# Nanobody mutations against ribosomal protein bL25

The target was large ribosomal subunit protein bL25 from Candidatus Erwinia haradaeae.

Target sequence: MFIIHAESRKTYGTGSSRRLRRADKLPAIIYGRKITPWPIMLNQDLIMNIQSKIHFYKEILTIIIDGTEIPVKVHAIQRHPFKDKLQHIDFIRME

Starting nanobody, numbered sequentially along the chain: QVQLQESGGGLVQPGGSLRLSCAASGTTFGINAMGWYRQAPGKERELVASIFLGDLTYYAESVEGRFTISRDNVKNTLYLQMNSLKPEDTAMYYCRDYYDGSWGQGTQVTVSS

Structure prediction before any mutation:
């Protein structure tokens, strides 16, 4: 089982995801179950180490954010067209 | 980088309808999660509706049943169909691309008799 630590990102401000990518952070979002979508950020290097494993895309993952555990699955991925990096991850809630 | 431009706002009577459009331009648009927000004078910007991969949607309770979010991936355009408009819907409406974190400039919706 994969456990992923995340931080909330502010819901306003122009170009916030571009600044996160420049700081080697990985923007992401949690949605589903009719719960308010939650924009988050992740550590790019840690995720790249984990995402190479096939189970990352198939299993229920646990996101820990502000002391809350959220069971999710990967729902969508945007990859960098030229570098071995992710640009954005969508997570869908299992609960 | 994604550039967003809203349009379709205006003045409308209570009970009326408007359709907002958000034209997106940039290198990648595709399957990005997107949403509409609104901000009334003196209030914080609030989420109205979001659309995700596979046409999964989220609506704020105050607009569910009255507003419909959709998109046209060929035209790279996000829409918000607003029906049964109320004075409480008066606000500046912004679209947002969650992938890039970008916001549009906004389009004003005013519901007044």
């Amino acid at each position: 089982m994969f456990i992923i630590h995340a931080e909330s990102r502010k819901t306003y401000g122009t170009g916030s995801s571009r600044r996160l990518r420049r700081a080697d952070k990985l923007p992401a979002i949690i949605y589903g179950r009719k719960i308010t979508p939650w924009p988050i950020m992740l550590n790019q290097d840690l995720i790249m180490n984990i995402q190479s494993k096939i189970h990352f895309y198939k299993e229920i993952l646990t996101i820990i954010i502000d002391g809350t555990e959220i069971p999710v699955k990967v729902h969508a991925i945007q990859r960098h067209p030229f570098k071995d990096k992710l640009q954005h991850i969508d997570f869908i809630r299992m609960e | 980088q994604v550039q967003l431009q809203e349009s379709g706002g205006g003045l409308v009577q209570p009970g009326g309808s408007l359709r907002l459009s958000c034209a997106a331009s940039g290198t990648t648009f595709g399957i990005n999660a997107m949403g509409w927000y609104r901000q009334a004078p003196g209030k914080e910007r609030e989420l109205v509706a979001s659309i995700f991969l596979g046409d999964l949607t989220y609506y704020a309770e105050s607009v569910e049943g009255r507003f419909t979010i959709s998109r046209d991936n060929v035209k790279n355009t996000l829409y918000l169909q607003m029906n049964s408009l109320k004075p409480e819907d008066t606000a500046m409406y912004y679209c947002r691309d969650y992938y890039d974190g970008s916001w549009g400039q906004g389009t004003q919706v005013t519901v007044s008799s």

All structures and binding outcomes described here came from computation, and none was measured.

## CDR2 opposite the target's Tyr31 and Pro37

The first trial, Phe52Pro in the binder's CDR2, ranked far worse than the starting design. Phe52 had rested against the target's Tyr31 and Pro37, whereas the proline variant could not be placed on the target with any certainty. Proline removes the aromatic ring and constrains the backbone, and either could have been responsible.

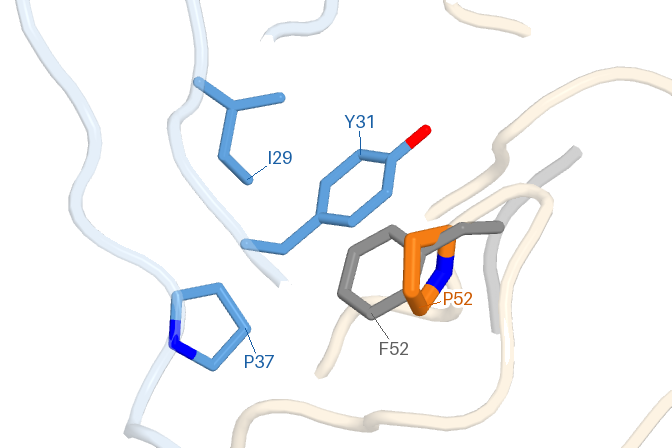
Phe52Pro near the target's Ile29, Tyr31 and Pro37, with the old side chain in gray, the new one in orange and target residues in blue. Throughout, dashed lines are the polar contacts of just the one model drawn; the text follows the consensus of the predictions, so the two can differ.

Phe52Val also came out far behind in the prediction, again without a reliable binding mode. Valine is nonpolar and spares the backbone, so greasiness alone seemed insufficient. It was probably too short to cover the target's Tyr31 and Pro37 as the phenyl ring had.

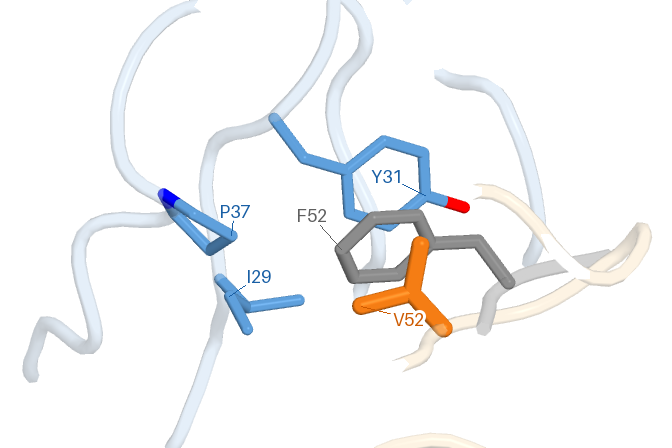
Phe52Val with the target's Ile29, Tyr31 and Pro37.

Phe52Tyr was predicted to be severely damaging, and its placement was likewise uncertain. Since tyrosine keeps the ring, I inferred that the site had little room for a hydroxyl, or no way to satisfy one. The starting design remained the parent sequence.

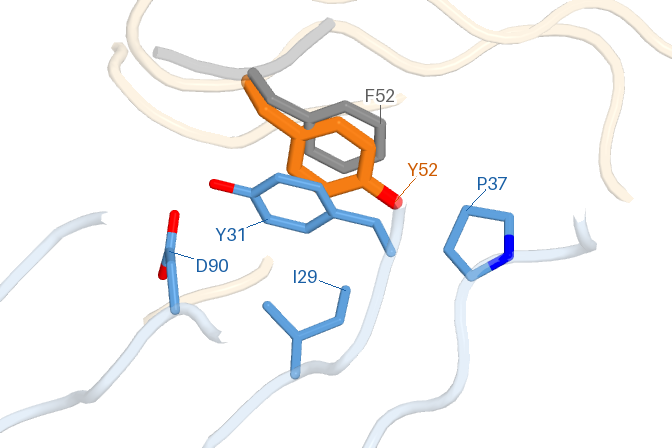
The Phe52Tyr variant laid onto the earlier design's pose, with the target's Ile29, Tyr31, Pro37 and Asp90.

## The target's strands around Asp90 and Ile92

Ala33His, in CDR1, ranked worse and was dropped. Alanine had only grazed the target's Asp90; histidine hydrogen-bonded to it, and the binder's Phe29 reached the target's Gln78. In CDR3, however, Tyr99 lost its backbone hydrogen bond to the target's Arg21, and Asp100 lost contact with the target's Arg18. The bulkier side chain may have made its bond at the cost of unsettling that loop.

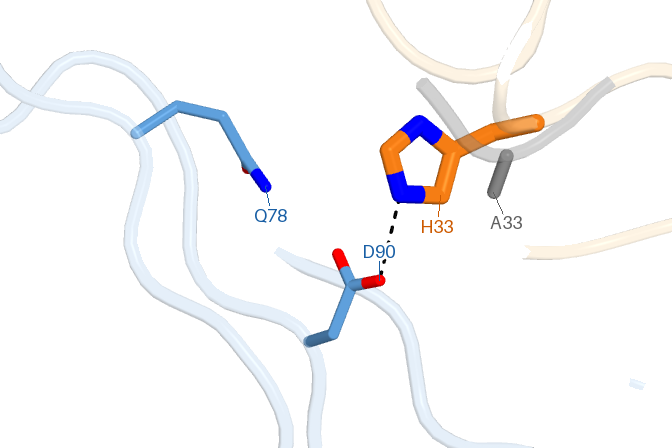
Ala33His beside the target's Gln78 and Asp90.

Leu56Ile, in CDR2, came out ahead in the prediction. Leucine had touched the target's Tyr31, and isoleucine reached Ile92 as well. The binder's Phe52 added the target's Ile29, while the binder's Phe29 met the target's Gln78 and Gln87, the latter no longer touched by CDR3's Tyr99. Moving the branch closer to the backbone plausibly improved the fit against this nonpolar patch. This variant became the parent sequence.

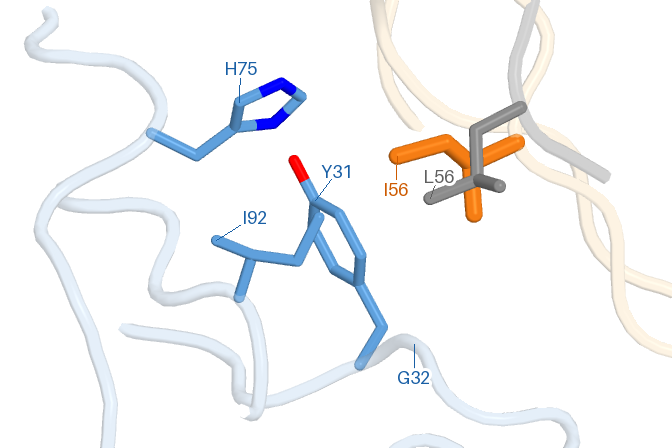
Leu56Ile among the target's Tyr31, Gly32, His75 and Ile92.

## CDR3 and CDR1 from the target's Ser17 to Gln78

Asp100Thr, in CDR3, ranked about level with the parent sequence and was not kept. Here the aspartate had formed a salt bridge with the target's Arg18 and a backbone hydrogen bond with Ser17, while threonine made no lasting contact. The binder's Tyr99 also let go of Ser17, but its Tyr98 gained a backbone hydrogen bond to the target's Arg9 and a contact with Pro39. Either these compensated or the salt bridge had been worth little.

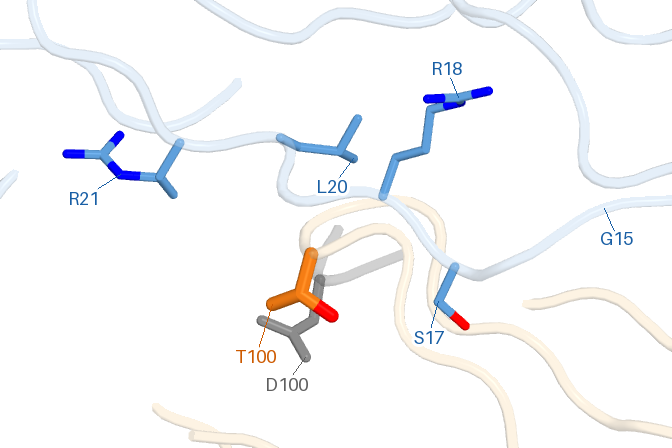
Asp100Thr near the target's Ser17, Arg18, Leu20 and Arg21.

Phe29Tyr, in CDR1, was predicted to be tolerated, with no real gain. The ring still lay against the target's Gln78 and Gln87, and tyrosine added a hydrogen bond to the backbone of Arg79. Such a bond may merely replace one to water, and the parent sequence kept phenylalanine.

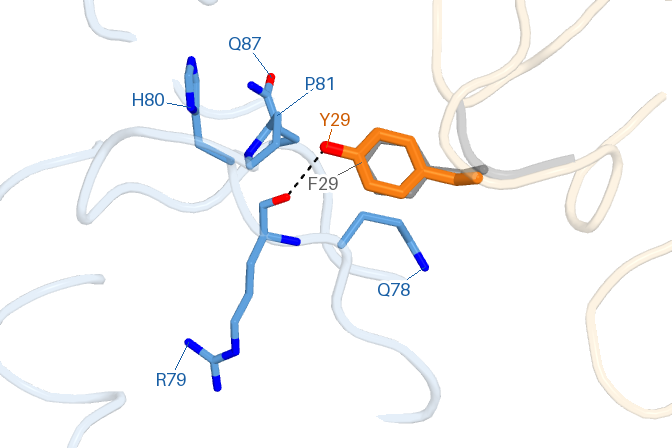
Phe29Tyr with the target's Gln78, Arg79 and Gln87.

## The aromatic residues of CDR2 and CDR3

Phe52Tyr, now tried alongside Ile56, was expected to reduce affinity sharply. In the parent sequence Phe52 contacted the target's Ile29, Tyr31 and Pro37, but the tyrosine variant again gave no trustworthy complex. The change at position 56 had apparently done nothing to accommodate the hydroxyl.

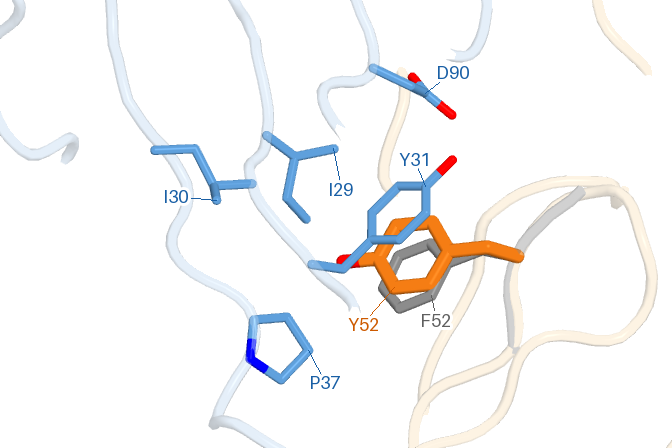
The Phe52Tyr variant overlaid on the earlier design's pose, showing the target's Ile29, Tyr31, Pro37 and Asp90.

Tyr99Thr, in CDR3, left the ranking essentially unchanged and was not carried forward. Threonine preserved tyrosine's hydrogen bond to the target's Gln78, its contact with His88 and its backbone bond to Arg21, but gave up Asp90 and Ser17. Elsewhere in the binder, Ile31 replaced Phe29 against the target's Gln78, Tyr98 gained the target's Arg9 and Pro39, and Asp100 lost its salt bridge to the target's Arg18. A small hydroxyl-bearing residue seemed able to do the necessary work here.

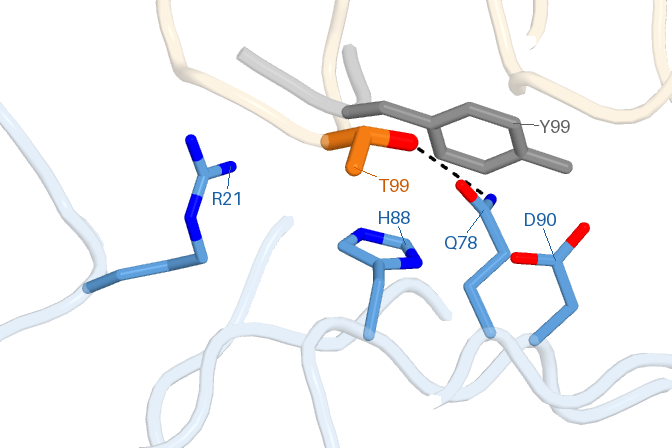
Tyr99Thr facing the target's Arg21, Gln78, His88 and Asp90.

Tyr58Ile, in CDR2, ranked far worse and was discarded. Tyrosine had lain along the target's loop of Lys34, Ile35, Thr36 and Pro37, hydrogen-bonding to Thr36. With isoleucine, no convincing binding mode emerged. The flat ring and its hydroxyl went together, so their contributions could not be separated.

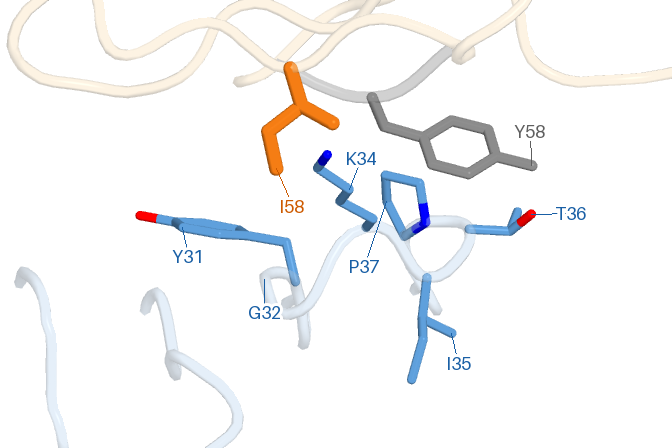
Tyr58Ile beside the target's Tyr31, Gly32 and the loop from Lys34 to Pro37.

## Binder position 56 and the target's Tyr31

Ile56Val came out even in the prediction, and isoleucine stayed. Valine held on to the target's Tyr31 but fell short of Ile92, and the binder's Tyr99 lost its backbone bond to the target's Ser17. This suggested that reaching Ile92 mattered less than the branching near the backbone that valine and isoleucine share.

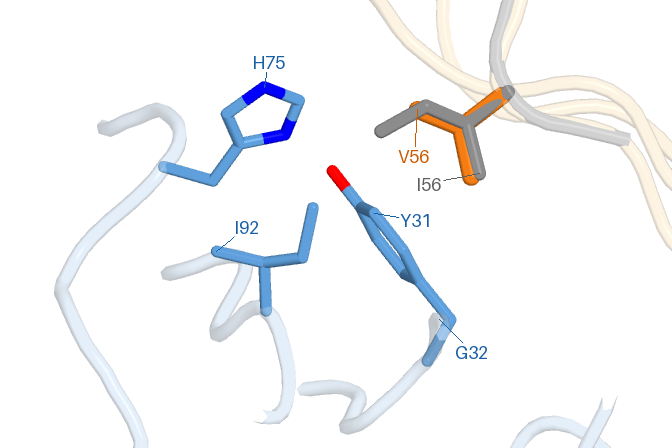
Ile56Val with the target's Tyr31, Gly32, His75 and Ile92.

Ile56Phe was predicted to diminish binding. The ring kept the target's Ile92 and picked up His75, but left Tyr31. The binder's Tyr98 and Trp103 gained hydrogen bonds to the target's Arg9 and Thr11 respectively, while its Asp100 lost the salt bridge to the target's Arg18. The larger side chain probably could not settle against Tyr31 as the aliphatic ones had.

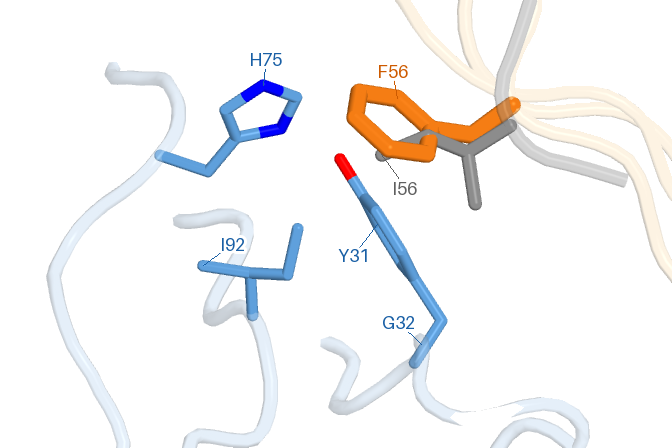
Ile56Phe with the target's Tyr31, Gly32, His75 and Ile92.

Ile56Asn fell far behind the parent sequence in the prediction. Asparagine lost both Tyr31 and Ile92 of the target and merely brushed His75, although the binder's Tyr98 gained its backbone bond to the target's Arg9. A polar amide is a poor partner for a nonpolar patch, which may explain why it fared worse than phenylalanine. Neither replaced Ile56.

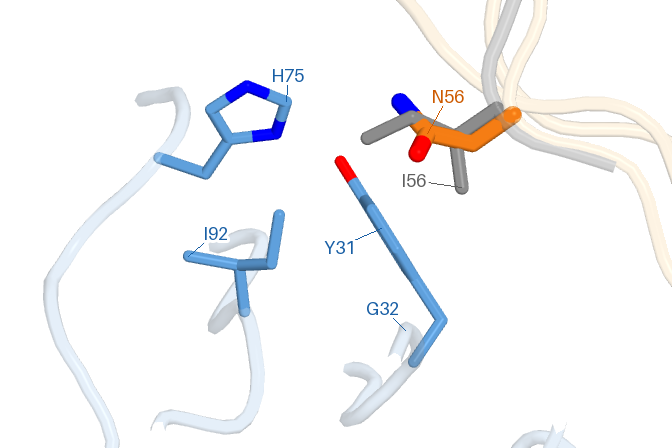
Ile56Asn with the target's Tyr31, Gly32, His75 and Ile92.

## The target's arginines and Gln78

Gly101Asp, in CDR3, was expected to enhance affinity. Glycine had only skimmed the target's stretch from Gly13 to Ser17, whereas aspartate formed a salt bridge with Arg9. The binder's Arg96 also lay close to that arginine, so the carboxylate may have eased a repulsion too. In the binder, Tyr98 gained its backbone bond to Arg9, while Tyr99 lost its bond to the target's Ser17 and Asp100 its salt bridge to the target's Arg18. The Tyr98 bond had also appeared in variants that ranked no better, making the new charge the likelier cause. The design with Ile56 and Asp101 became the parent sequence.

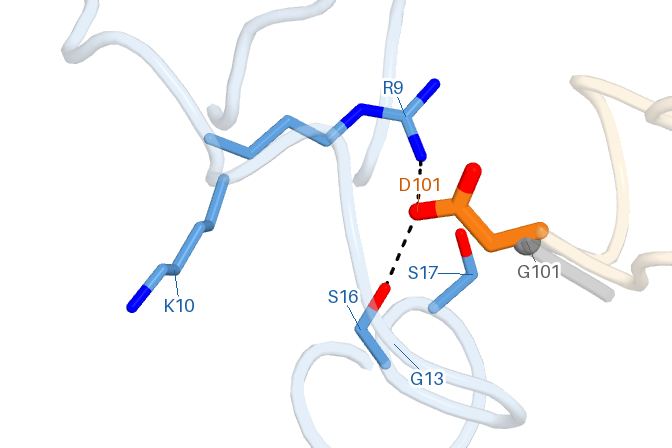
Gly101Asp near the target's Arg9, Lys10, Gly13, Ser16 and Ser17.

Phe29Leu, in CDR1, made no appreciable difference to predicted binding and was not adopted. Leucine kept the target's Gln78 and lost Gln87. With phenylalanine, tyrosine and leucine all serving, this position did not appear to need a ring.

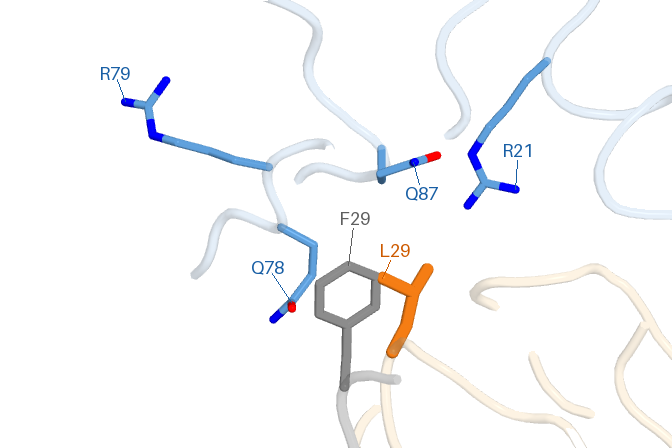
Phe29Leu with the target's Arg21, Gln78, Arg79 and Gln87.

The neighboring mutation Thr28Asn ranked much the same as the parent sequence, which kept threonine. That residue had made no persistent contact, and asparagine only just reached the target's Gln78. The position probably lay too far out on the rim for this exchange of small polar residues to matter.

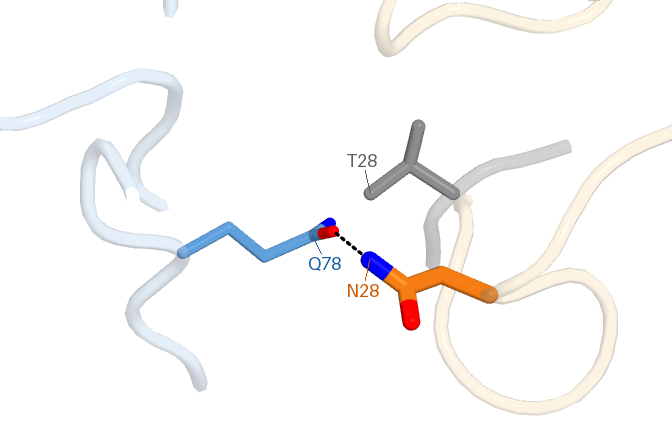
Thr28Asn near the target's Gln78, with the old binder laid onto the new pose.

Asp100Thr, repeated with Asp101 present, was predicted to be tolerated and was again left out. This time the aspartate had paired with the target's Arg21, and threonine made only glancing contact with Ser17 and Leu20. Removing this charge had been neutral whichever arginine it faced, so it seemed to contribute little.

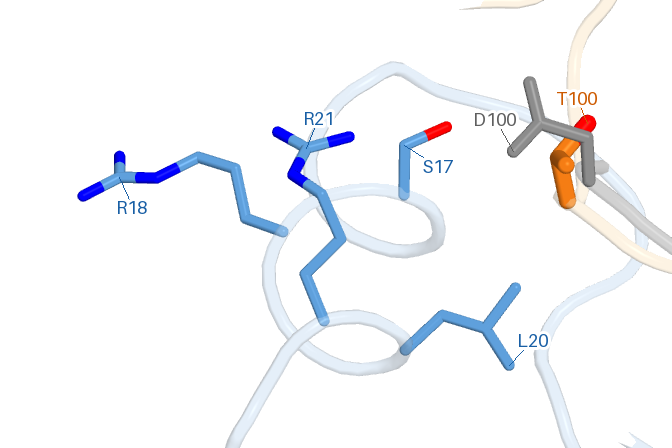
Asp100Thr with the target's Ser17, Arg18, Leu20 and Arg21.

## The target's Lys34 to Pro37 loop

Tyr58Glu, in CDR2, was predicted to be strongly damaging. Glutamate abandoned tyrosine's contacts with the target's Ile35, Thr36 and Pro37, lying instead against Gly32 and Lys34 and hydrogen-bonding to the backbone of Arg33 and Lys34. The whole binder shifted, so that its Tyr37, Glu64 and Tyr98 newly engaged the target's Thr36, Lys34 and Pro37 respectively. Meanwhile its Leu47, Phe52 and Ile56 came away from the target's Pro37, Ile29 and Tyr31 respectively. Taken with the isoleucine result, this suggested that Tyr58 held CDR2 in register, and the mutation was rejected.

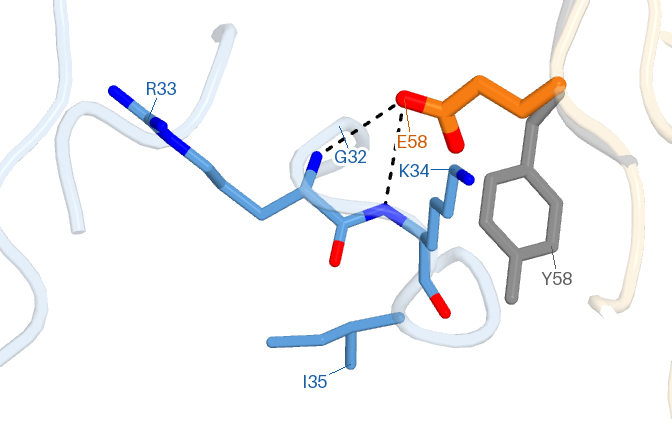
Tyr58Glu with the target's Gly32, Arg33, Lys34 and Ile35, the old binder laid onto the new pose.

## The interface as a whole

The best design carried Leu56Ile and Gly101Asp. It ranked far better than the starting design, and its interface was modelled with confidence.

Final sequence: QVQLQESGGGLVQPGGSLRLSCAASGTTFGINAMGWYRQAPGKERELVASIFLGDITYYAESVEGRFTISRDNVKNTLYLQMNSLKPEDTAMYYCRDYYDDSWGQGTQVTVSS

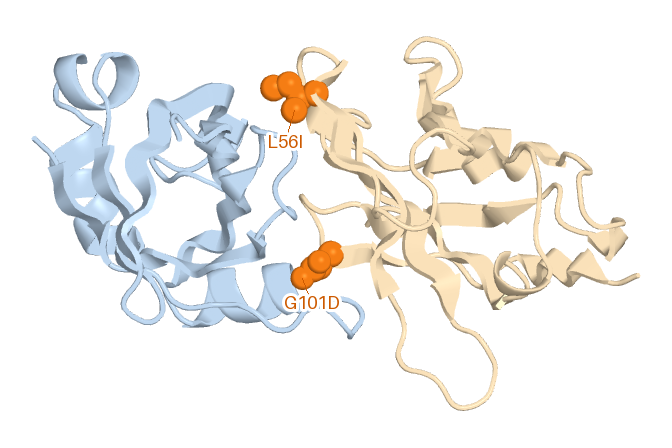
The whole final complex, with the target in pale blue, the binder in pale orange and the side chains that differ from the start as orange spheres.

The predictions favored a closely fitted CDR2 over the target's Ile29, Tyr31 and the Lys34 to Pro37 loop. Binder position 52 needed phenylalanine, and even tyrosine was strongly disfavored. Position 58 needed tyrosine, lying along the loop and bonded to Thr36, with neither isoleucine nor glutamate able to stand in. Position 56 did best with isoleucine or valine against the target's Tyr31.

In CDR3, the predictions favored aspartate at 101, opposite the target's Arg9. The charge at 100 was dispensable, and position 99 accepted tyrosine or threonine bonded to the target's Gln78. Binder positions 28 and 29 tolerated the mutations tried. The binder's Arg45, Leu47, Arg96, Tyr98 and Trp103 also lay at the final interface but were never varied, so their preferences remained unknown.

The changes to avoid, by these predictions, were replacing Phe52 or Tyr58, putting an aromatic ring or polar amide at 56, and enlarging Ala33 to histidine. An added hydrogen bond was not in itself enough: the favored design kept the CDR2 packing intact and offered a negative charge to the target's Arg9.